# Fitting an antibody Fv to a copper chaperone

The target is a copper chaperone from Chlorobiaceae, possibly a single domain of it: MKKEIKVGGMHCPSCEILVSEALEALDGVQKAQASHQCGVVEVEYDPAKIDDEVMKRAIEGEGYTVAG

The starting design is an antibody Fv: VH: EVQLQESGAELMKPGASVKISCKATGYTFTGAFFEWIKQRPGHSLEWIGEIDPGSGDTYYNEKVKGKVTFTADASSNTAYMQLSSLTSEDSAVYYCARVIEGEVYWGQGTTLTVSS VL: DIELTQSPATLSVTPGDSVSLSCRASQSVQIILHWYQQKSHESPRLLIKYANRLMSGIPSRFSGSGSGTDFTLSINSVETEDFGVYFCQQELGLPKTFGGGTKLDIK

Predicted starting complex, target first:
């Protein structure tokens, strides 16, 4: 399953790496690609293993915000 | 360099109110929550809650509902925590913390003593 | 609330010993589990993020493992500077919670 999450506070390519790696470390996330220019991350994940709240917490844990 | 500077130690009487500040310097007031944590002497850390300084959104531990109010002033990079109706149970060190680009920063702690 | 139970409460060791500290969550926190060190009169210091990610500047003798509900902090060859209290923290559920701590004492 794919979805796009709006992420505030990403200002550079290193921010993209922090967000993408935090998400890819989660069990149930296959791939994550963040774009600071678009302010989003595209995530491929298994909804039977992981829900939106877990992904939100991982993004916030790197110091970014998540919009609905 | 990023620093979180908390306000100074407080000695208060039961029933009073106090406001603790946490000023962020060395970084712009962007994106990250200000976290507040309580630690009574000899006890573990207790999460009080957090505020998003940009939106003003707050999240409180249910155990402190009615006791604590968070505010923030984005223009001065300062977060505030007000505690009301103080009791001896409120005597503790209070920390603020933030995560900025994957790194965690902690204030030095504010010691609050509530004594009759 | 997600309860974190740490064991043992106190661990007395001699420098050079290797130790493991346990943190058990009352429900799964996936890998959103962190380890802090706190010395007397100091702010907590983050050692390990997301169960096993060692923070910059933390000695490689520290390591973390686990996922879900059972987590371990390991210190290989304890040094005198390592004595203090260690806390686990989960940030998956609200309220965020900390364990009760393990005090690492010199024997």
């Amino acid at each position: 399953m794919k979805k796009e999450i709006k992420v505030g506070g990403m200002h550079c390519p290193s921010c993209e790496i922090l967000v993408s790696e935090a998400l890819e470390a989660l069990d149930g996330v296959q791939k994550a690609q963040a774009s600071h220019q678009c302010g989003v991350v595209e995530v491929e994940y298994d909804p039977a293993k992981i829900d939106d709240e877990v992904m939100k917490r991982a993004i916030e844990g790197e110091g970014y915000t998540v919009a609905g | 360099e990023v620093q979180l500077q908390e306000s100074g130690a407080e000695l208060m009487k039961p029933g009073a109110s106090v406001k603790i500040s946490c000023k962020a310097t060395g970084y712009t007031f962007t994106g990250a929550f200000f976290e507040w944590i309580k630690q009574r002497p000899g006890h573990s850390l207790e999460w009080i809650g957090e505020i998003d300084p940009g939106s003003g959104d707050t999240y409180y531990n249910e155990k402190v509902k009615g006791k604590v109010t968070f505010t923030a002033d984005a223009s001065s990079n300062t977060a505030y925590m007000q505690l009301s109706s103080l009791t001896s149970e409120d005597s503790a060190v209070y920390y603020c913390a933030r995560v900025i680009e994957g790194e965690v920063y902690w204030g030095q702690g504010t010691t609050l003593t509530v004594s009759s | 609330d997600i309860e974190l139970t740490q064991s043992p409460a106190t661990l007395s060791v001699t420098p050079g010993d290797s130790v493991s500290l346990s943190c058990r969550a009352s429900q799964s926190v996936q890998i959103i589990l962190h380890w802090y060190q706190q010395k007397s009169h100091e702010s907590p210091r983050l050692l390990i993020k997301y169960a096993n990610r060692l923070m910059s500047g933390i000695p490689s003798r520290f390591s973390g493992s686990g996922s879900g509900t059972d987590f371990t902090l390991s210190i290989n060859s304890v040094e005198t500077e390592d004595f203090g209290v260690y806390f686990c923290q989960q940030e998956l559920g609200l309220p965020k919670t900390f364990g009760g701590g393990t005090k690492l004492d010199i024997k």

The site spans helical residues from C15 to A25 and from E53 to E62, together with nearby loop residues such as L26, D27 and G63 to T65. Binder residues carry VH or VL and are numbered sequentially along each chain; residues without a prefix belong to the target.

All structures and binding outcomes here are computed predictions, and none comes from an assay. Each mutant is compared with the incumbent, the best design so far.

## The light-chain loops and their neighbours

Problem: VL Q30 hydrogen-bonds to the target's K49 backbone, VL I31 rests against A25 and L26, and VL Y50 hydrogen-bonds to E62 and the A58 backbone. Would you estimate that VL Q30H, I31V and Y50A strengthen, weaken or preserve binding?

Solution: They weaken it greatly, by this estimate. The mutant cannot be placed reliably on the target. Trimming two side chains may remove too much support, but no single replacement can be blamed.

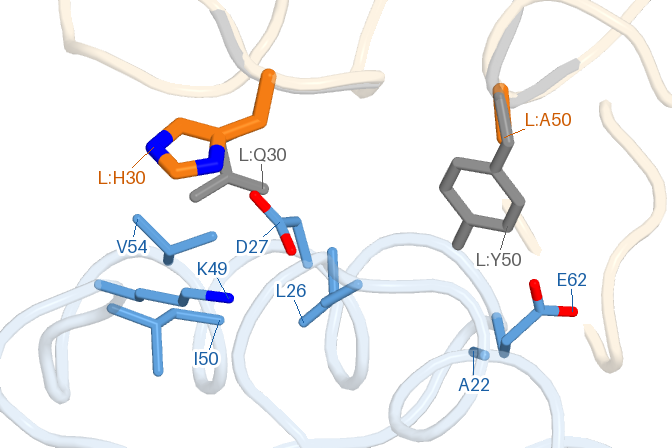
VL Q30H and Y50A overlaid on the earlier pose near K49 and E62, with old side chains gray, new ones orange and target residues blue. Here and below, any dashes link polar atoms that lie close in one sampled model; the text follows the consensus of the predictions, so the two can differ.

Problem: VL L94 lies against R57. Give a verdict on VL L94G with VL Q30L and Y50S: tighter, looser or the same predicted binding?

Solution: Much looser, in the model, again without a dependable pose. Leucine cannot make the glutamine's hydrogen bond, and the other replacements remove bulk, so the losses may add up.

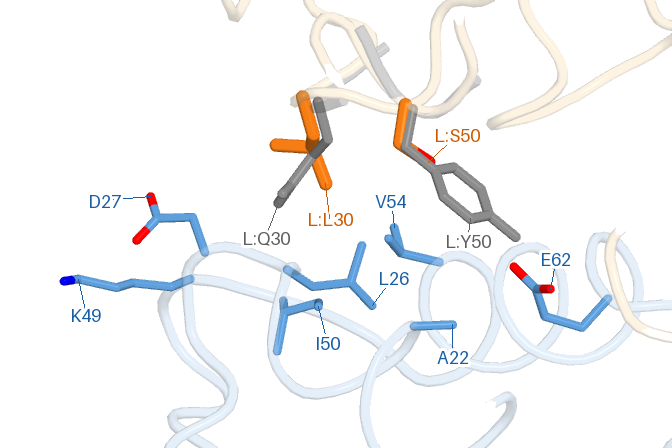
VL Y50S and Q30L overlaid on the earlier pose near K49 and E62.

Problem: VH A32 only grazes G63, while VL L94 still meets R57. Is predicted binding lower or higher after VH A32P and VL L94S?

Solution: Higher, and this mutant becomes the incumbent. VH P32 still grazes G63, and VL S94 lets go of R57. Elsewhere, VH F33 moves from E60 to T65, and VL E91 gains a backbone hydrogen bond to R57. Proline may steady CDR-H1, though the replaced residues' own contacts do not explain the gain.

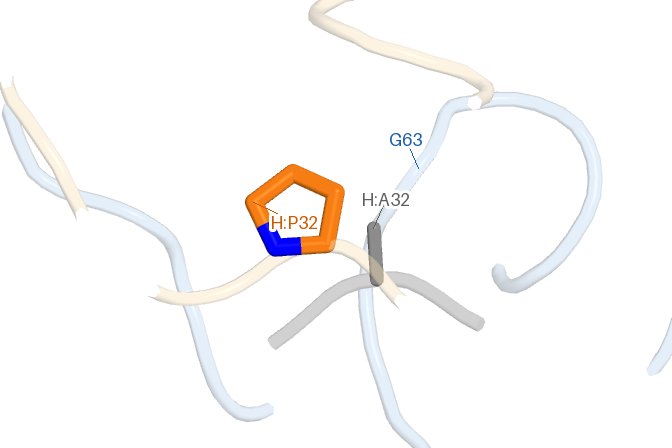
VH A32P beside G63.

Problem: VL I31 touches L26, VL I32 touches V54 and R57, and VL L92 meets E53 while its backbone hydrogen-bonds to R57. Do VL I31L, I32T and L92S compromise predicted recognition?

Solution: Yes, predicted recognition is compromised. The pose shifts, VL L31 and T32 merely brush A25, and VL S92 makes no lasting contact. A new salt bridge from VH E50 to R57 apparently cannot repay the lost nonpolar contact.

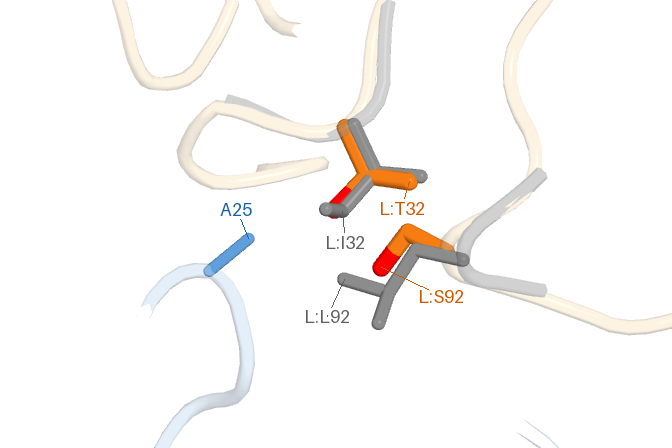
VL I32T and L92S near A25, with the old binder overlaid on the new pose.

Problem: VH I100 skims E62, VL I31 touches L26, and VL R53 forms a salt bridge with E62. Would you kindly say whether VH I100Y with VL I31V and R53P is predicted to improve on the incumbent?

Solution: No, it is a large predicted step backward, with no trustworthy pose. Proline removes a charge suited to the acidic E62 and may distort CDR-L2, although the other replacements could also contribute.

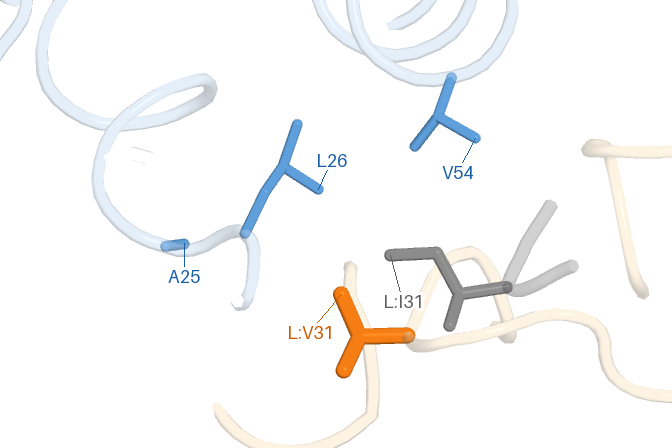
VL I31V near A25, L26 and V54.

## The heavy-chain loops and the stretch from E60 to T65

Problem: VH F33 rests on T65, and VH D52 has no stable partner. Could VH F33L and D52R give a tighter predicted hold?

Solution: Yes, a tighter hold is predicted, and both replacements are carried forward. In a shifted pose, VH R52 forms a salt bridge with E60, despite sitting near the positive K56, while VH L33 grazes E60. VH P32 settles against G63, and VL Q30 hydrogen-bonds to the D27 backbone. Reversing the charge near E60 plausibly helps, but its effect is not isolated.

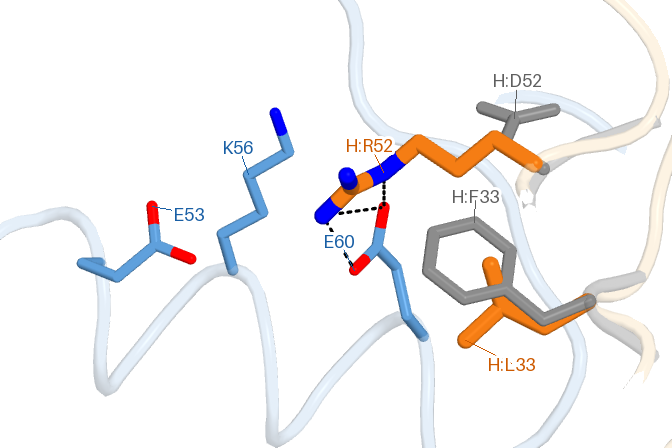
VH D52R and F33L near K56 and E60, with the old binder overlaid on the new pose.

Problem: VH V99 lies along G61, E62 and G63; VL E91 and G93 have no steady partners. What is your estimate for VH V99R with VL E91K and G93N: is binding strengthened, weakened or preserved?

Solution: Greatly weakened, by this estimate. VH R99 and VL K91 both form salt bridges with E62, and VL N93 hydrogen-bonds to R57, but in a different pose. Attractive new pairs may not compensate for disturbing the overall fit.

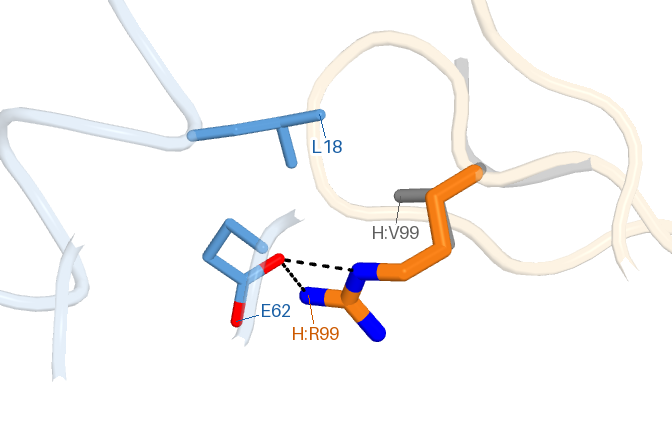
VH V99R near L18 and E62, with the old binder overlaid on the new pose.

Problem: Beside VH V99, VH I100 skims E62, and VL I31 now rests on A25. Your verdict on VH V99R and I100V with VL I31E: tighter, looser or unchanged in the model?

Solution: Much looser, as modelled. VH R99 hydrogen-bonds to the G61 backbone without a salt bridge to E62, VH V100 brushes E62 and G63, and VL E31 loses contact. A carboxylate probably suits the nonpolar patch at A25 poorly.

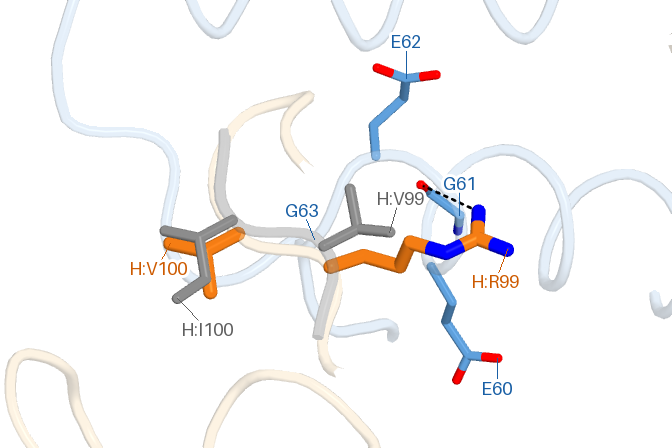
VH V99R and I100V beside E60 to G63.

Problem: VH G102 makes a backbone-to-backbone hydrogen bond with E62, and the VL L92 backbone bonds to R57. Is predicted binding lower or higher after VH G102P and VL L92Y?

Solution: Far lower, and no reliable pose emerges. Proline has no backbone NH and restricts loop shape, so it may disrupt the pairing with E62. The larger tyrosine could also crowd the interface.

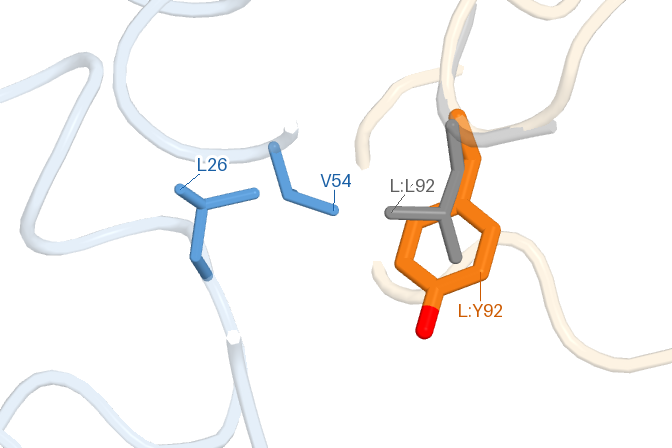
VL L92Y overlaid on the earlier pose near L26 and V54.

Problem: VH I100 and G102 both meet E62, and VL Y50 hydrogen-bonds to it while covering A22 and A25. Do VH I100F and G102D with VL Y50F compromise predicted recognition?

Solution: Yes, severely: the model finds no convincing placement. Aspartate brings negative charge toward E62, and phenylalanine lacks the hydroxyl of VL Y50. Either could matter, as could the added bulk at VH 100.

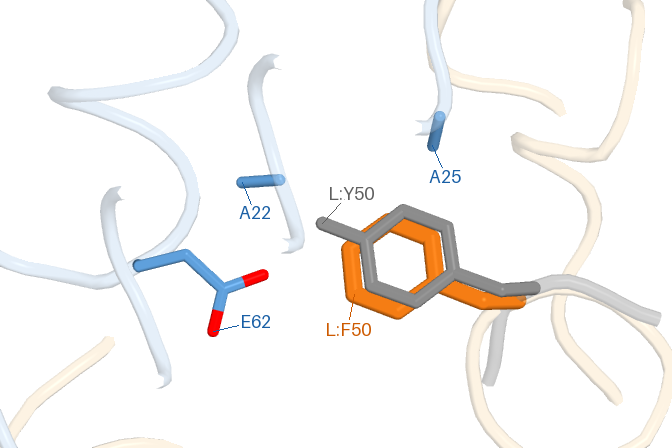
VL Y50F overlaid on the earlier pose near A22, A25 and E62.

## CDR-H3 and the loops around it

Problem: VH G31 brushes T65, VH R52 pairs with E60, and VL Q30 lies against D27, bonding to its backbone. Would you kindly say whether VH G31K and R52M with VL Q30H is a predicted improvement?

Solution: No, it is a large predicted step backward, and the pose is uncertain. Methionine cannot form the salt bridge, and histidine may not reproduce the glutamine's bond, so both chains may lose support.

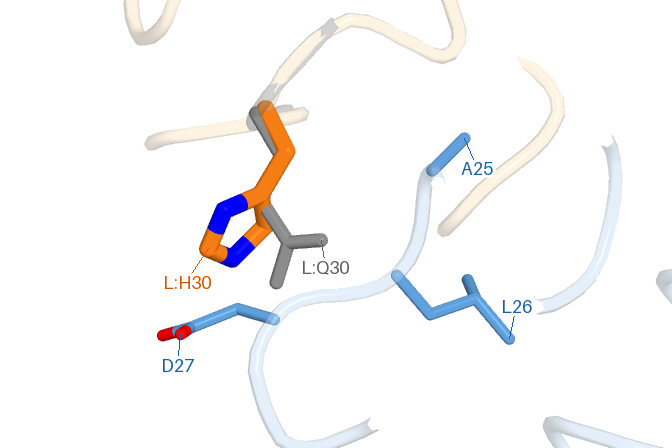
VL Q30H overlaid on the earlier pose near A25, L26 and D27.

Problem: VH V99 lies along G61 to G63, while VH V104 and VL S94 make no lasting contact. Could VH V99R and V104A with VL S94L tighten the predicted hold?

Solution: Yes, the predicted hold is tighter, making this the incumbent. VH R99 combines the G61 backbone hydrogen bond with the E62 salt bridge, and the restored VL L94 rests against R57. VH A104 stays clear of the target. The arginine also appears in two much poorer mutants, so its value seems to depend on the accompanying replacements.

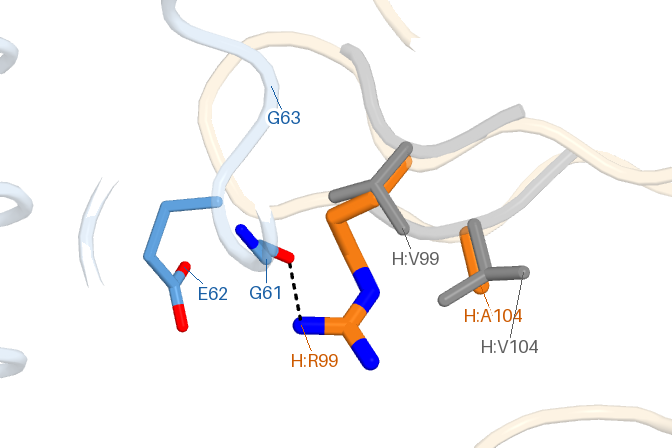
VH V99R and V104A, shown with G61, E62 and G63.

Problem: VH L33 grazes E60, VH R52 pairs with it, and VL I31 rests on A25. By your estimate, do VH L33I and R52H with VL I31Q strengthen, weaken or preserve binding?

Solution: They weaken it, by this estimate. VH H52 only brushes E60, while VH I33 and VL Q31 lose contact. VH F29 picks up G8, G9 and T65, apparently too little to replace the salt bridge and the nonpolar contact.

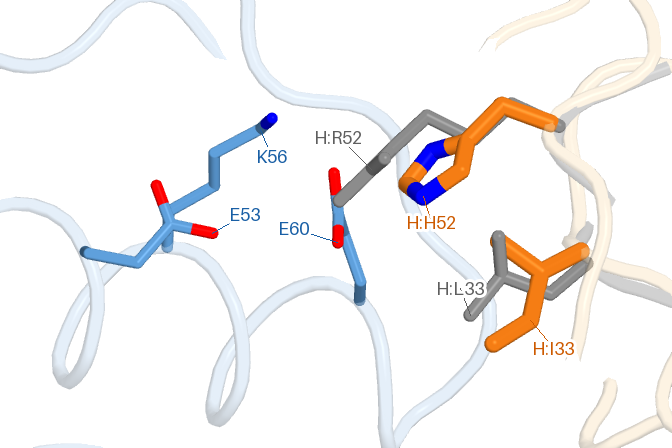
VH R52H and L33I near E53, K56 and E60.

Problem: VL Y50 covers A22, A25 and E62 and hydrogen-bonds to E62; VL L94 lies against R57. Give a verdict on VL Y50D and L94G: tighter, looser or the same predicted binding?

Solution: About the same, as modelled, so the incumbent stays. The pose shifts, VL D50 sits near the like-charged E62, VL G94 only skims R57, and VH R52 trades its E60 salt bridge for contact with T65. VH F29 reaches H11 and VL Q30 reaches V54, but the contacts do not readily explain why so much loss is tolerated.

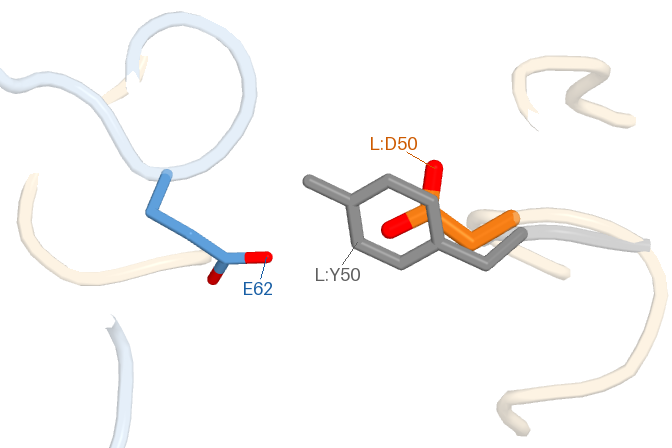
VL Y50D near E62, with the old binder overlaid on the new pose.

Problem: VH G102 pairs with the E62 backbone, and VL Q30 bonds to the D27 backbone. Is predicted binding lower or higher after VH G102L and VL Q30L?

Solution: Far lower, with no credible pose. Proline, aspartate and leucine at VH 102 all accompany large losses, suggesting that only glycine's size or flexibility fits, though none is tested alone.

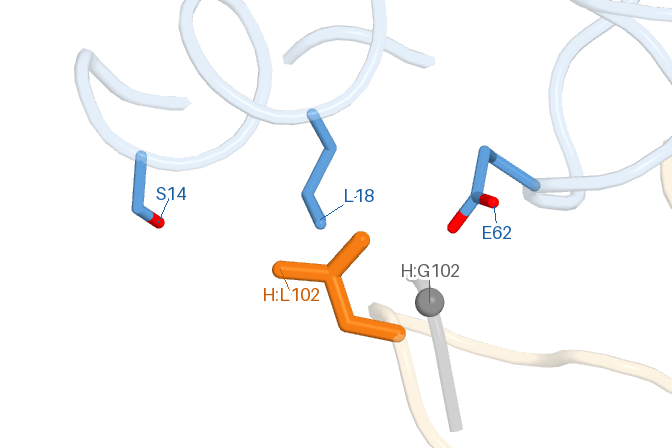
VH G102L overlaid on the earlier pose near S14, L18 and E62.

Problem: VH P32 rests on G63, and VH E101 lies against C15 and Y64 while pairing with the E62 backbone. Do VH P32G and E101R compromise predicted recognition?

Solution: Yes, predicted recognition suffers badly. VH R101 keeps the backbone bond but loses C15 and Y64, and VH G32 only skims G63 to T65. A poorer side-chain fit and a floppier CDR-H1 may both contribute.

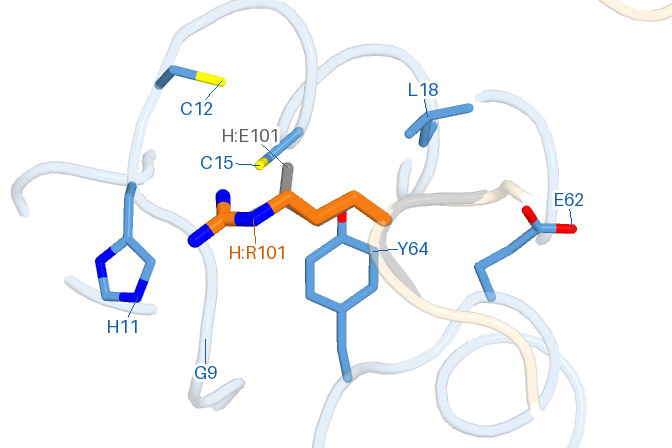
VH E101R near C15, E62 and Y64.

## What the target wants

The best design carries VH A32P, F33L, D52R, V99R and V104A, with VL back at its starting sequence. Its modelled interface is confident, and it is predicted to bind far better than the start.

Final design: VH: EVQLQESGAELMKPGASVKISCKATGYTFTGPLFEWIKQRPGHSLEWIGEIRPGSGDTYYNEKVKGKVTFTADASSNTAYMQLSSLTSEDSAVYYCARRIEGEAYWGQGTTLTVSS VL: DIELTQSPATLSVTPGDSVSLSCRASQSVQIILHWYQQKSHESPRLLIKYANRLMSGIPSRFSGSGSGTDFTLSINSVETEDFGVYFCQQELGLPKTFGGGTKLDIK

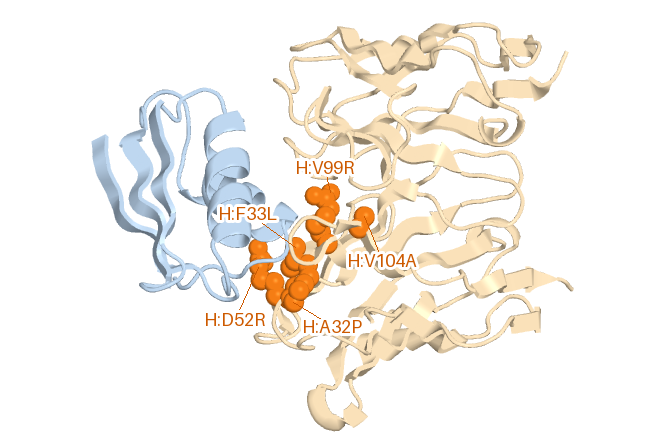
The final complex, with the target pale blue, the binder pale orange and side chains that differ from the start as orange spheres.

The predictions favor an interface centred on E62. VH E101 and G102 pair with its backbone, VH R99 and VL K49 form salt bridges with it, and VL Y50 adds a hydrogen bond. Arginines at VH 52 and VL 53 complement E60 and E21.

Around that centre, they favor proline at VH 32 against G63, glutamate at VH 101 against C15 and Y64, and glutamine at VL 30 beside D27. Isoleucines at VL 31 and 32 cover the A25 and L26 patch, while leucines at VL 92 and 94 meet R57 through backbone and side chain respectively. VL Y50, VL L94 and the E60 salt bridge appear dispensable in at least one shifted pose.

The predictions argue against replacing VH G102 or VL Q30, putting polar side chains at VL 31, or adding charges that reorient the binder. Because every mutant combines replacements, these preferences remain inferences about individual positions.